Changing a nanobody against a DUF4031 domain-containing protein

The target, a DUF4031 domain-containing protein: MTVYIDPPTWPGHGRMWSHLVSDVSFEELHAFAARIGCPPRAFERDHYDVPEAHYADAVRAGAKEVGSKEIVRRITAAGLRRPKGRPAPSLPASTAPSASV

The starting nanobody, numbered sequentially rather than by an antibody scheme: QVQLQESGGGLVQAGGSLRLSCAASAADFRLYSMGWYRQAPGKERAAAAAADPGGSTYAADSVKGRFTISRDNAKNTVYLQMNSLKPEDTAVYYCAAFHRSDPFMGYWGQGTQVTVSS

Modelled complex:
């Protein structure tokens, strides 16, 4: 089981949000999200939106804390990235892993 | 695509005030959610305040009532008014911009140091 969550740094609707993903399958992701009480409507193409208030619940349930760039890299490599019908943003030709912010 | 430049940091006595500014180079600035984040020594970066395009705002409990975020879409600028500063507010403050069409990618400034002396 390999579910990941980034820090709750995305602002929206007066709250902060994290993104919950799987690098294995959407089935794994949906099962994990259901276990921690995420509503189905929180699913957006390739991730669940998790409010800051539930971030600790996700980590306690086994989600691995990683940065947002790492999430995109992992789900892209797994073939699970589902962008909004636009090309992904360009990244530098060489991206060395480092401590993320 | 988006470049952010913070200014207004510095050294201030406890109880004092500072106003941070963040100038953004974005053609559609009004569509971005803008936020101020801070990282104290030995701690992870954390959100301090944020403002949505529609005017909704967020403030962390530790700064609520003391920090006020505002934005000026005509100048492509977001501000953080920091009042009643405490030594615990000492940190590097970062401006960040987020667009709904790119939910995993935020644009970040270089940061500005705020030091609050007792």
């Amino acid at each position: 089981m390999t579910v990941y969550i980034d820090p709750p740094t995305w602002p929206g609707h007066g709250r902060m949000w994290s993104h919950l993903v799987s690098d294995v399958s959407f089935e794994e992701l949906h099962a994990f999200a259901a276990r921690i009480g995420c509503p189905p409507r929180a699913f957006e193409r390739d991730h669940y939106d998790v409010p800051e208030a539930h971030y600790a619940d996700a980590v306690r349930a086994g989600a691995k804390e990683v940065g947002s760039k790492e999430i995109v890299r992992r789900i892209t490599a797994a073939g699970l990235r589902r962008p909004k019908g636009r090309p992904a943003p360009s990244l530098p030709a060489s991206t060395a892993p480092s401590a993320s912010v | 695509q988006v470049q952010l430049q913070e200014s207004g940091g510095g050294l201030v006595q406890a109880g004092g005030s500072l106003r941070l500014s963040c100038a953004a180079s974005a053609a559609d600035f009004r569509l971005y959610s803008m936020g101020w984040y801070r990282q104290a020594p030995g701690k992870e970066r954390a959100a301090a305040a944020a403002a949505d395009p529609g005017g909704s705002t967020y403030a962390a409990d530790s700064v609520k009532g003391r920090f006020t975020i505002s934005r000026d879409n005509a100048k492509n600028t977001v501000y953080l008014q920091m009042n009643s500063l405490k030594p615990e507010d000492t940190a590097v403050y970062y401006c960040a911009a987020f667009h709904r069409s790119d939910p995993f990618m935020g644009y970040w400034g270089q940061g500005t140091q705020v030091t609050v002396s007792s």

All structures and binding effects here were predicted by computer, not measured in a lab.

Mutant 1. With serine in place of the binder's Pro53, predicted affinity was similar to that of the starting design, which remained the incumbent. Neither residue made a lasting contact from this CDR2 position. Contacts shifted elsewhere: binder Tyr37 reached target Met16, for example, while binder Pro103 let go of target His19 and His47.

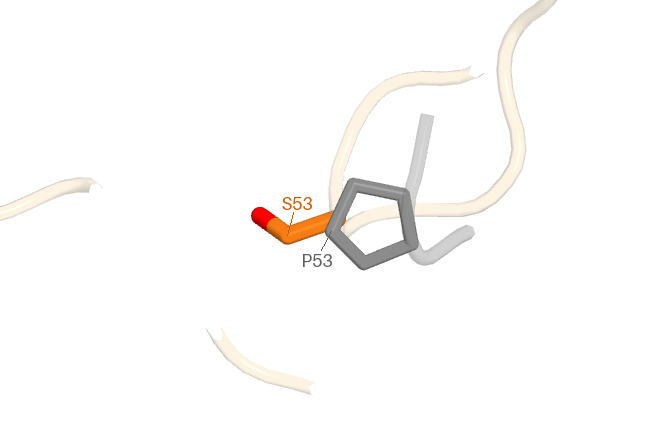
Serine (orange) in place of Pro53 (gray), with no target residue, blue in other close-ups, near enough to draw. Each close-up shows one of several predicted models, with close polar atoms joined by dashes; some don't hold up in repeat predictions, and the text doesn't count them.

Mutant 2. With glutamine in place of Ser101 in CDR3, the binder was expected to bind about as well as the incumbent. The longer side chain rested against target Lys84, which serine had only grazed. That extra contact brought no clear advantage, and serine stayed.

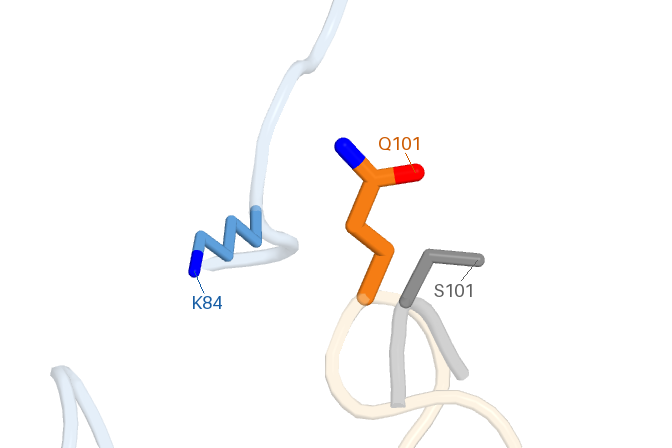
Glutamine in place of Ser101, beside target Lys84.

Mutant 3. Threonine in place of Asp52, phenylalanine in place of Tyr58 and asparagine in place of Met105 were together highly detrimental to predicted binding. In the incumbent, Asp52 hydrogen-bonded to the backbone of target His13, Tyr58 lay along target Gly14, Arg15 and Met16, and Met105 brushed target Trp10. The mutant could not be placed reliably on the target, and no single change could be blamed.

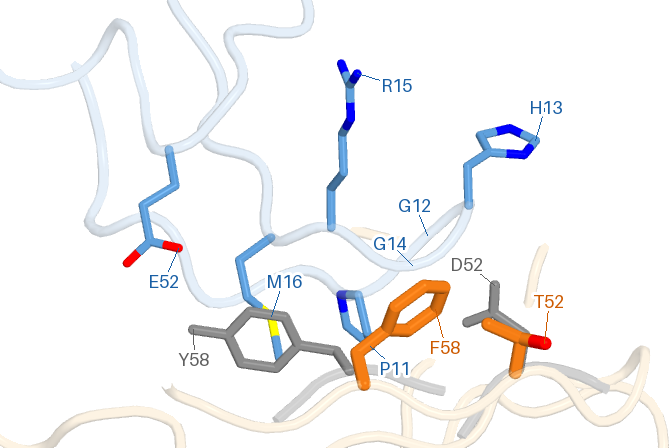
Phenylalanine in place of Tyr58 and threonine in place of Asp52, overlaid on the earlier pose near target Pro11 through Met16.

Mutant 4. The binder with histidine in place of Pro103 was predicted to perform better than the incumbent. Proline had leaned on target His47 and hydrogen-bonded to target His19 through its backbone. Histidine also bonded to His19 and packed against target Trp10, so a ring both aromatic and polar probably suited this spot. Next door, binder Phe104 gained contact with target Asp46 and a backbone hydrogen bond to target Ser68. The change was carried forward.

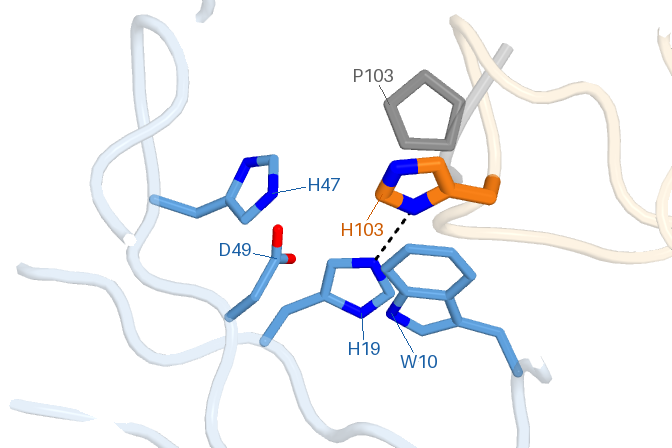
Histidine in place of Pro103, among target Trp10, His19, His47 and Asp49.

Mutant 5. With tyrosine in place of the binder's Asp52, predicted affinity was far lower than the incumbent's. No trustworthy bound arrangement emerged. Aspartate's short side chain had hydrogen-bonded to the backbone of target His13, and a bulky ring presumably could not reproduce that geometry.

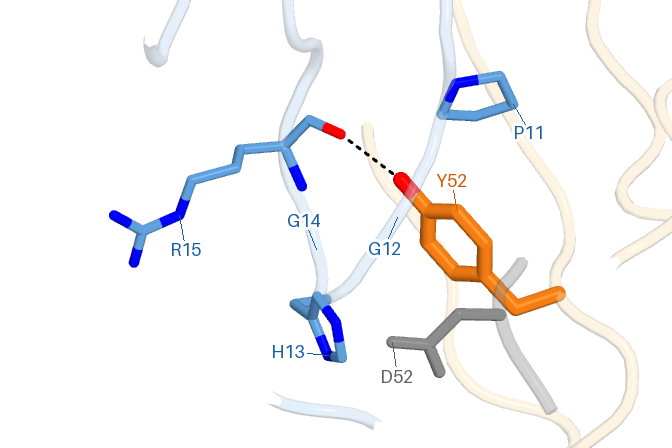
Tyrosine in place of Asp52, beside target Pro11 through Arg15.

Mutant 6. With arginine in place of Phe98, the binder was expected to bind much worse than the incumbent. This CDR3 phenylalanine had packed against Trp10 and Pro11 on a target strand. The mutant had no dependable pose, but a flexible, charged side chain seemed a poor partner for those largely nonpolar rings.

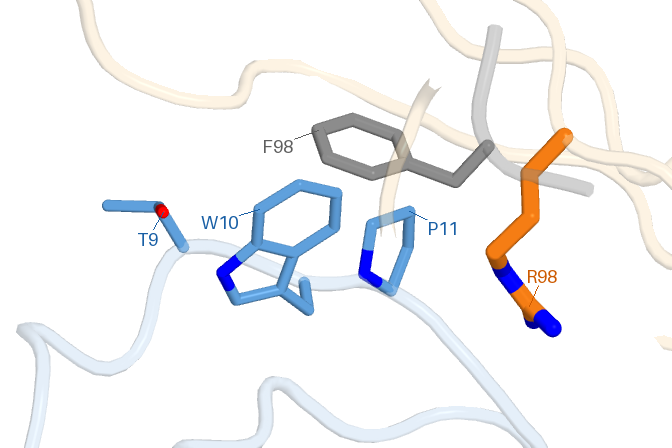
Arginine in place of Phe98, with target Thr9, Trp10 and Pro11.

Mutant 7. As far as modelled binding went, phenylalanine in place of the binder's Ala50 was severely detrimental. The incumbent's methyl group in CDR2 sat directly against target Pro11. There was probably no room for a ring, although the complex was too uncertain to show a specific clash.

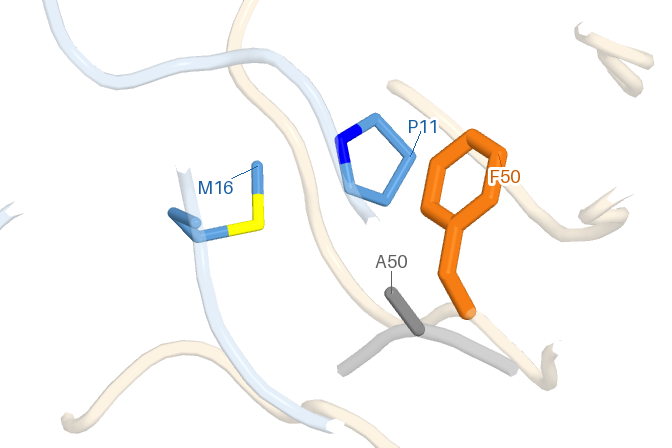
Phenylalanine in place of Ala50, near target Pro11 and Met16.

Mutant 8. The binder with tyrosine in place of Phe104 outperformed the incumbent in the predictions. Phenylalanine already nestled among target His19, Asp46, His47, Ile71, Val72 and Arg81. Tyrosine kept that packing, reached target Ile75, and added hydrogen bonds to Asp46 and His47. Its ring apparently suited the hydrophobic helix face while its hydroxyl satisfied the polar loop. This mutant became the incumbent.

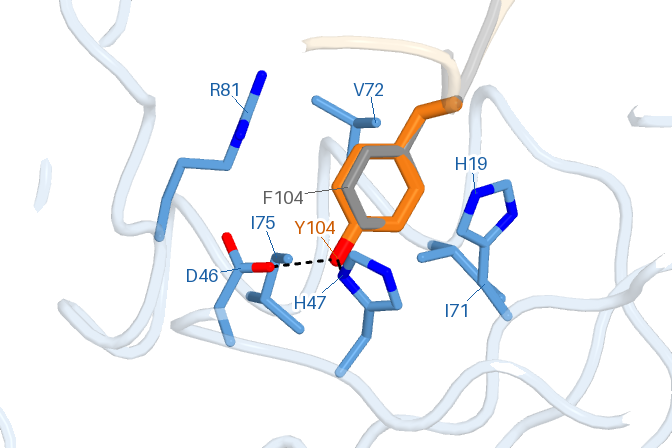
Tyrosine in place of Phe104, among target His19, Asp46, His47, Ile71, Val72, Ile75 and Arg81.

Mutant 9. With lysine in place of Gly54, isoleucine in place of Thr57 and aspartate in place of Ser101, the binder's predicted affinity was higher than the incumbent's. Position 54 had no stable contact before or after, and position 57 still only skimmed target Gly14. Like serine in the incumbent, Asp101 made a backbone hydrogen bond to target Arg45 and lay against target Lys84, but it also formed a salt bridge with that lysine. Charge pairing was the likeliest explanation, though it was not tested alone. All three changes were kept.

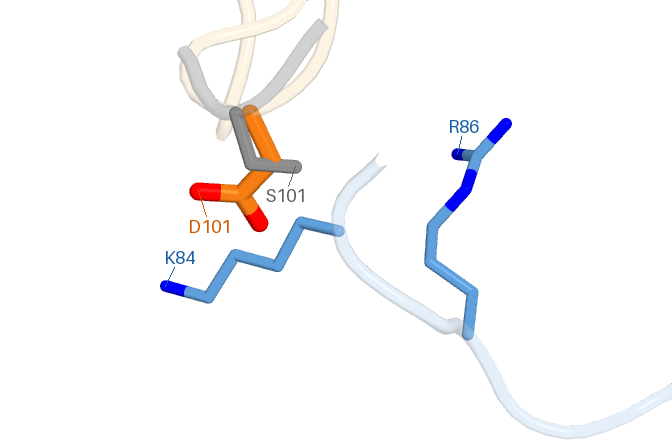
Aspartate in place of Ser101, with target Lys84 and Arg86.

Mutant 10. With methionine in place of Asp52, the binder was expected to bind worse than the incumbent. Methionine touched target Pro11, Gly12 and Gly14 but gave up the hydrogen bond to the His13 backbone. Binder Tyr37 also lost target Met16, and binder Tyr104 lost target Ile75. Nonpolar packing seemed an inadequate substitute for a well-placed polar bond.

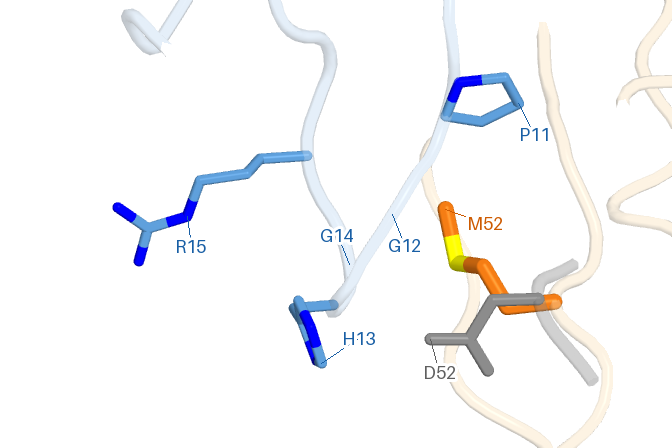
Methionine in place of Asp52, alongside target Pro11 through Arg15.

Mutant 11. Proline in place of Ser56, tyrosine in place of Ile57 and asparagine in place of His103 were jointly very damaging to computed binding. The incumbent's Ser56 touched target His13, Ile57 grazed target Gly14, and His103 engaged target Trp10 and His19. The mutant found no convincing pose. Losing the histidine ring or distorting CDR2 could each have contributed, but the effects were not separated.

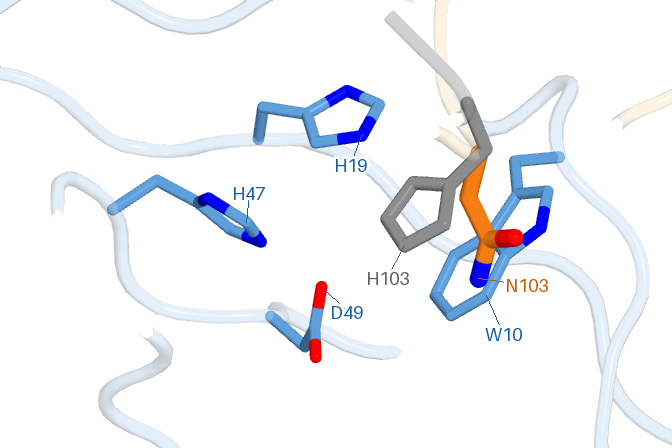
Asparagine in place of His103, overlaid on the earlier pose with target Trp10, His19, His47 and Asp49.

Mutant 12. The binder with proline in place of Phe98 was predicted to perform far worse than the incumbent. Phenylalanine had covered target Thr9, Trp10 and Pro11, whereas the mutant's placement was unresolved. Proline lacked that broad aromatic face and may also have disturbed the backbone at the base of CDR3.

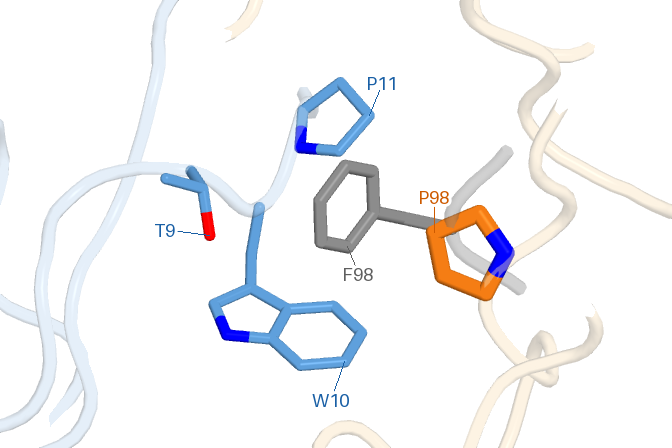
Proline in place of Phe98, near target Thr9, Trp10 and Pro11.

Mutant 13. With valine in place of the binder's Ala50, computed affinity fell far below the incumbent's. As with phenylalanine here, no reliable complex was obtained. Even this modest, branched enlargement failed, suggesting that the fit against target Pro11 left very little spare room.

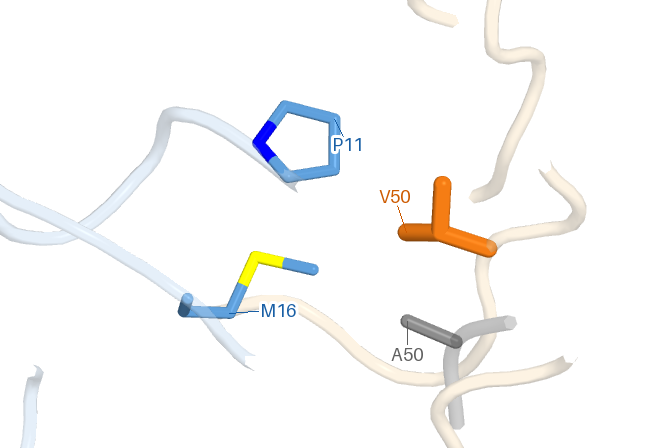
Valine in place of Ala50, with target Pro11 and Met16.

Mutant 14. With isoleucine in place of Phe98, the binder was expected to bind much more weakly than the incumbent. Isoleucine still met target Trp10 but lost Thr9 and Pro11, and binder Trp108 also came away from Thr9. Taken with arginine and proline, this suggested that the site needed the ring's size and flat shape as well as hydrophobicity.

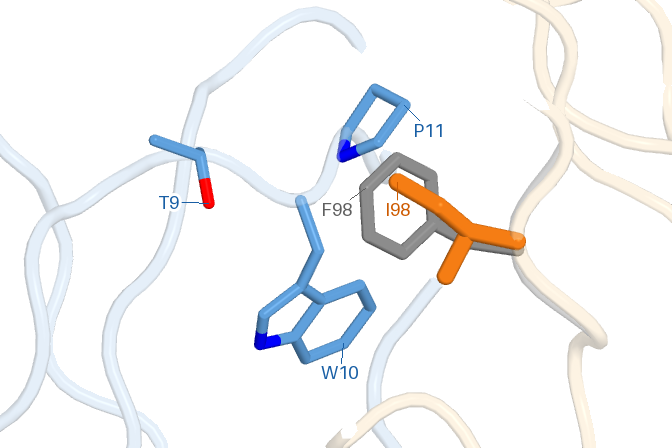
Isoleucine in place of Phe98, beside target Thr9, Trp10 and Pro11.

Mutant 15. For predicted binding, threonine in place of the binder's Ile57 was neutral, and the incumbent kept isoleucine. Either residue made only glancing contact with target Gly14. Since this reversed a change from mutant 9, that earlier gain probably came from Asp101, Lys54 or both.

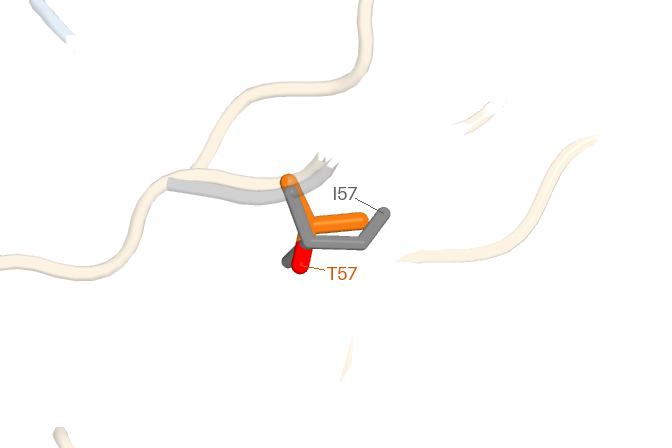
Threonine in place of Ile57, with no target residue close enough to show.

Mutant 16. The binder with tyrosine in place of Ile57, phenylalanine in place of Tyr58 and leucine in place of Tyr104 fared far worse than the incumbent in the predictions. Position 57 stayed marginal, while Phe58 kept target Met16 but lost Gly14 and Arg15. Leu104 lost tyrosine's hydrogen bonds and its packing against target Asp46, Ile71 and Ile75. Thinner contact at either 58 or 104 could have explained the drop.

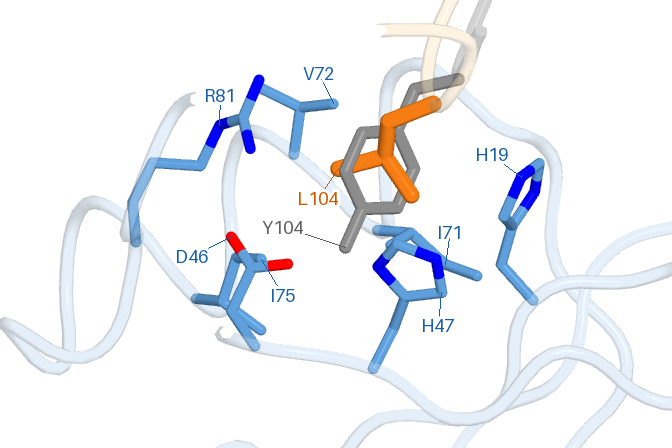
Leucine in place of Tyr104, among target His19, Asp46, His47, Ile71, Val72, Ile75 and Arg81.

Mutant 17. With tryptophan in place of the binder's Met105, predicted affinity was much lower than the incumbent's. Methionine had lain against Ser68 and Lys69 on the target helix. Tryptophan shifted to Lys69 and Val72, and binder Tyr37 lost target Met16. The rigid ring may have nudged the binder out of position, but these modest differences did not explain so large a loss.

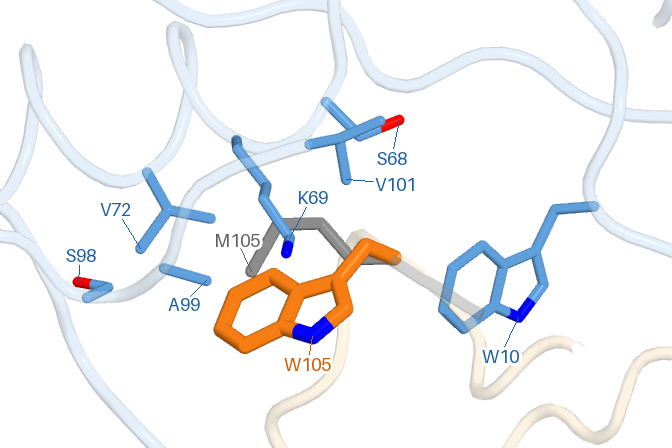
Tryptophan in place of Met105, near target Trp10, Ser68, Lys69 and Val72.

The best design overall was mutant 9, which carried Lys54, Ile57, Asp101, His103 and Tyr104. It was predicted to bind far better than the start, with a confidently modelled interface.

Its sequence: QVQLQESGGGLVQAGGSLRLSCAASAADFRLYSMGWYRQAPGKERAAAAAADPKGSIYAADSVKGRFTISRDNAKNTVYLQMNSLKPEDTAVYYCAAFHRDDHYMGYWGQGTQVTVSS

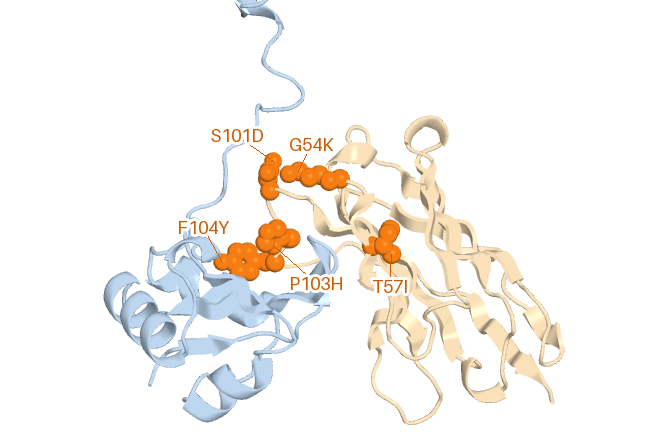
The final complex, with the target pale blue, the binder pale orange and side chains that differ from the start as orange spheres.

Along the target's Thr9 to Met16 stretch, the predictions favored a close fit from the binder: an aromatic ring at 98, a tiny side chain at 50 and a short hydrogen-bond acceptor, aspartate, at 52. Binder Tyr37 and Tyr58 also lined this stretch, though neither was changed alone.

In the rest of CDR3, they favored rings that could both pack and hydrogen-bond: histidine at 103 against target Trp10 and His19, and tyrosine at 104 between the target helix and Asp46 and His47. Acidic residues at 101 and 102 paired with target Lys84 and Arg81 respectively, although their individual value was not established. Flexible methionine was preferred to tryptophan at 105.

Binder positions 53, 54 and 57 offered little direct contact. The changes to avoid, according to the predictions, were enlarging Ala50, trading Asp52's hydrogen bond for bulk, removing the ring at 98 and putting tryptophan at 105.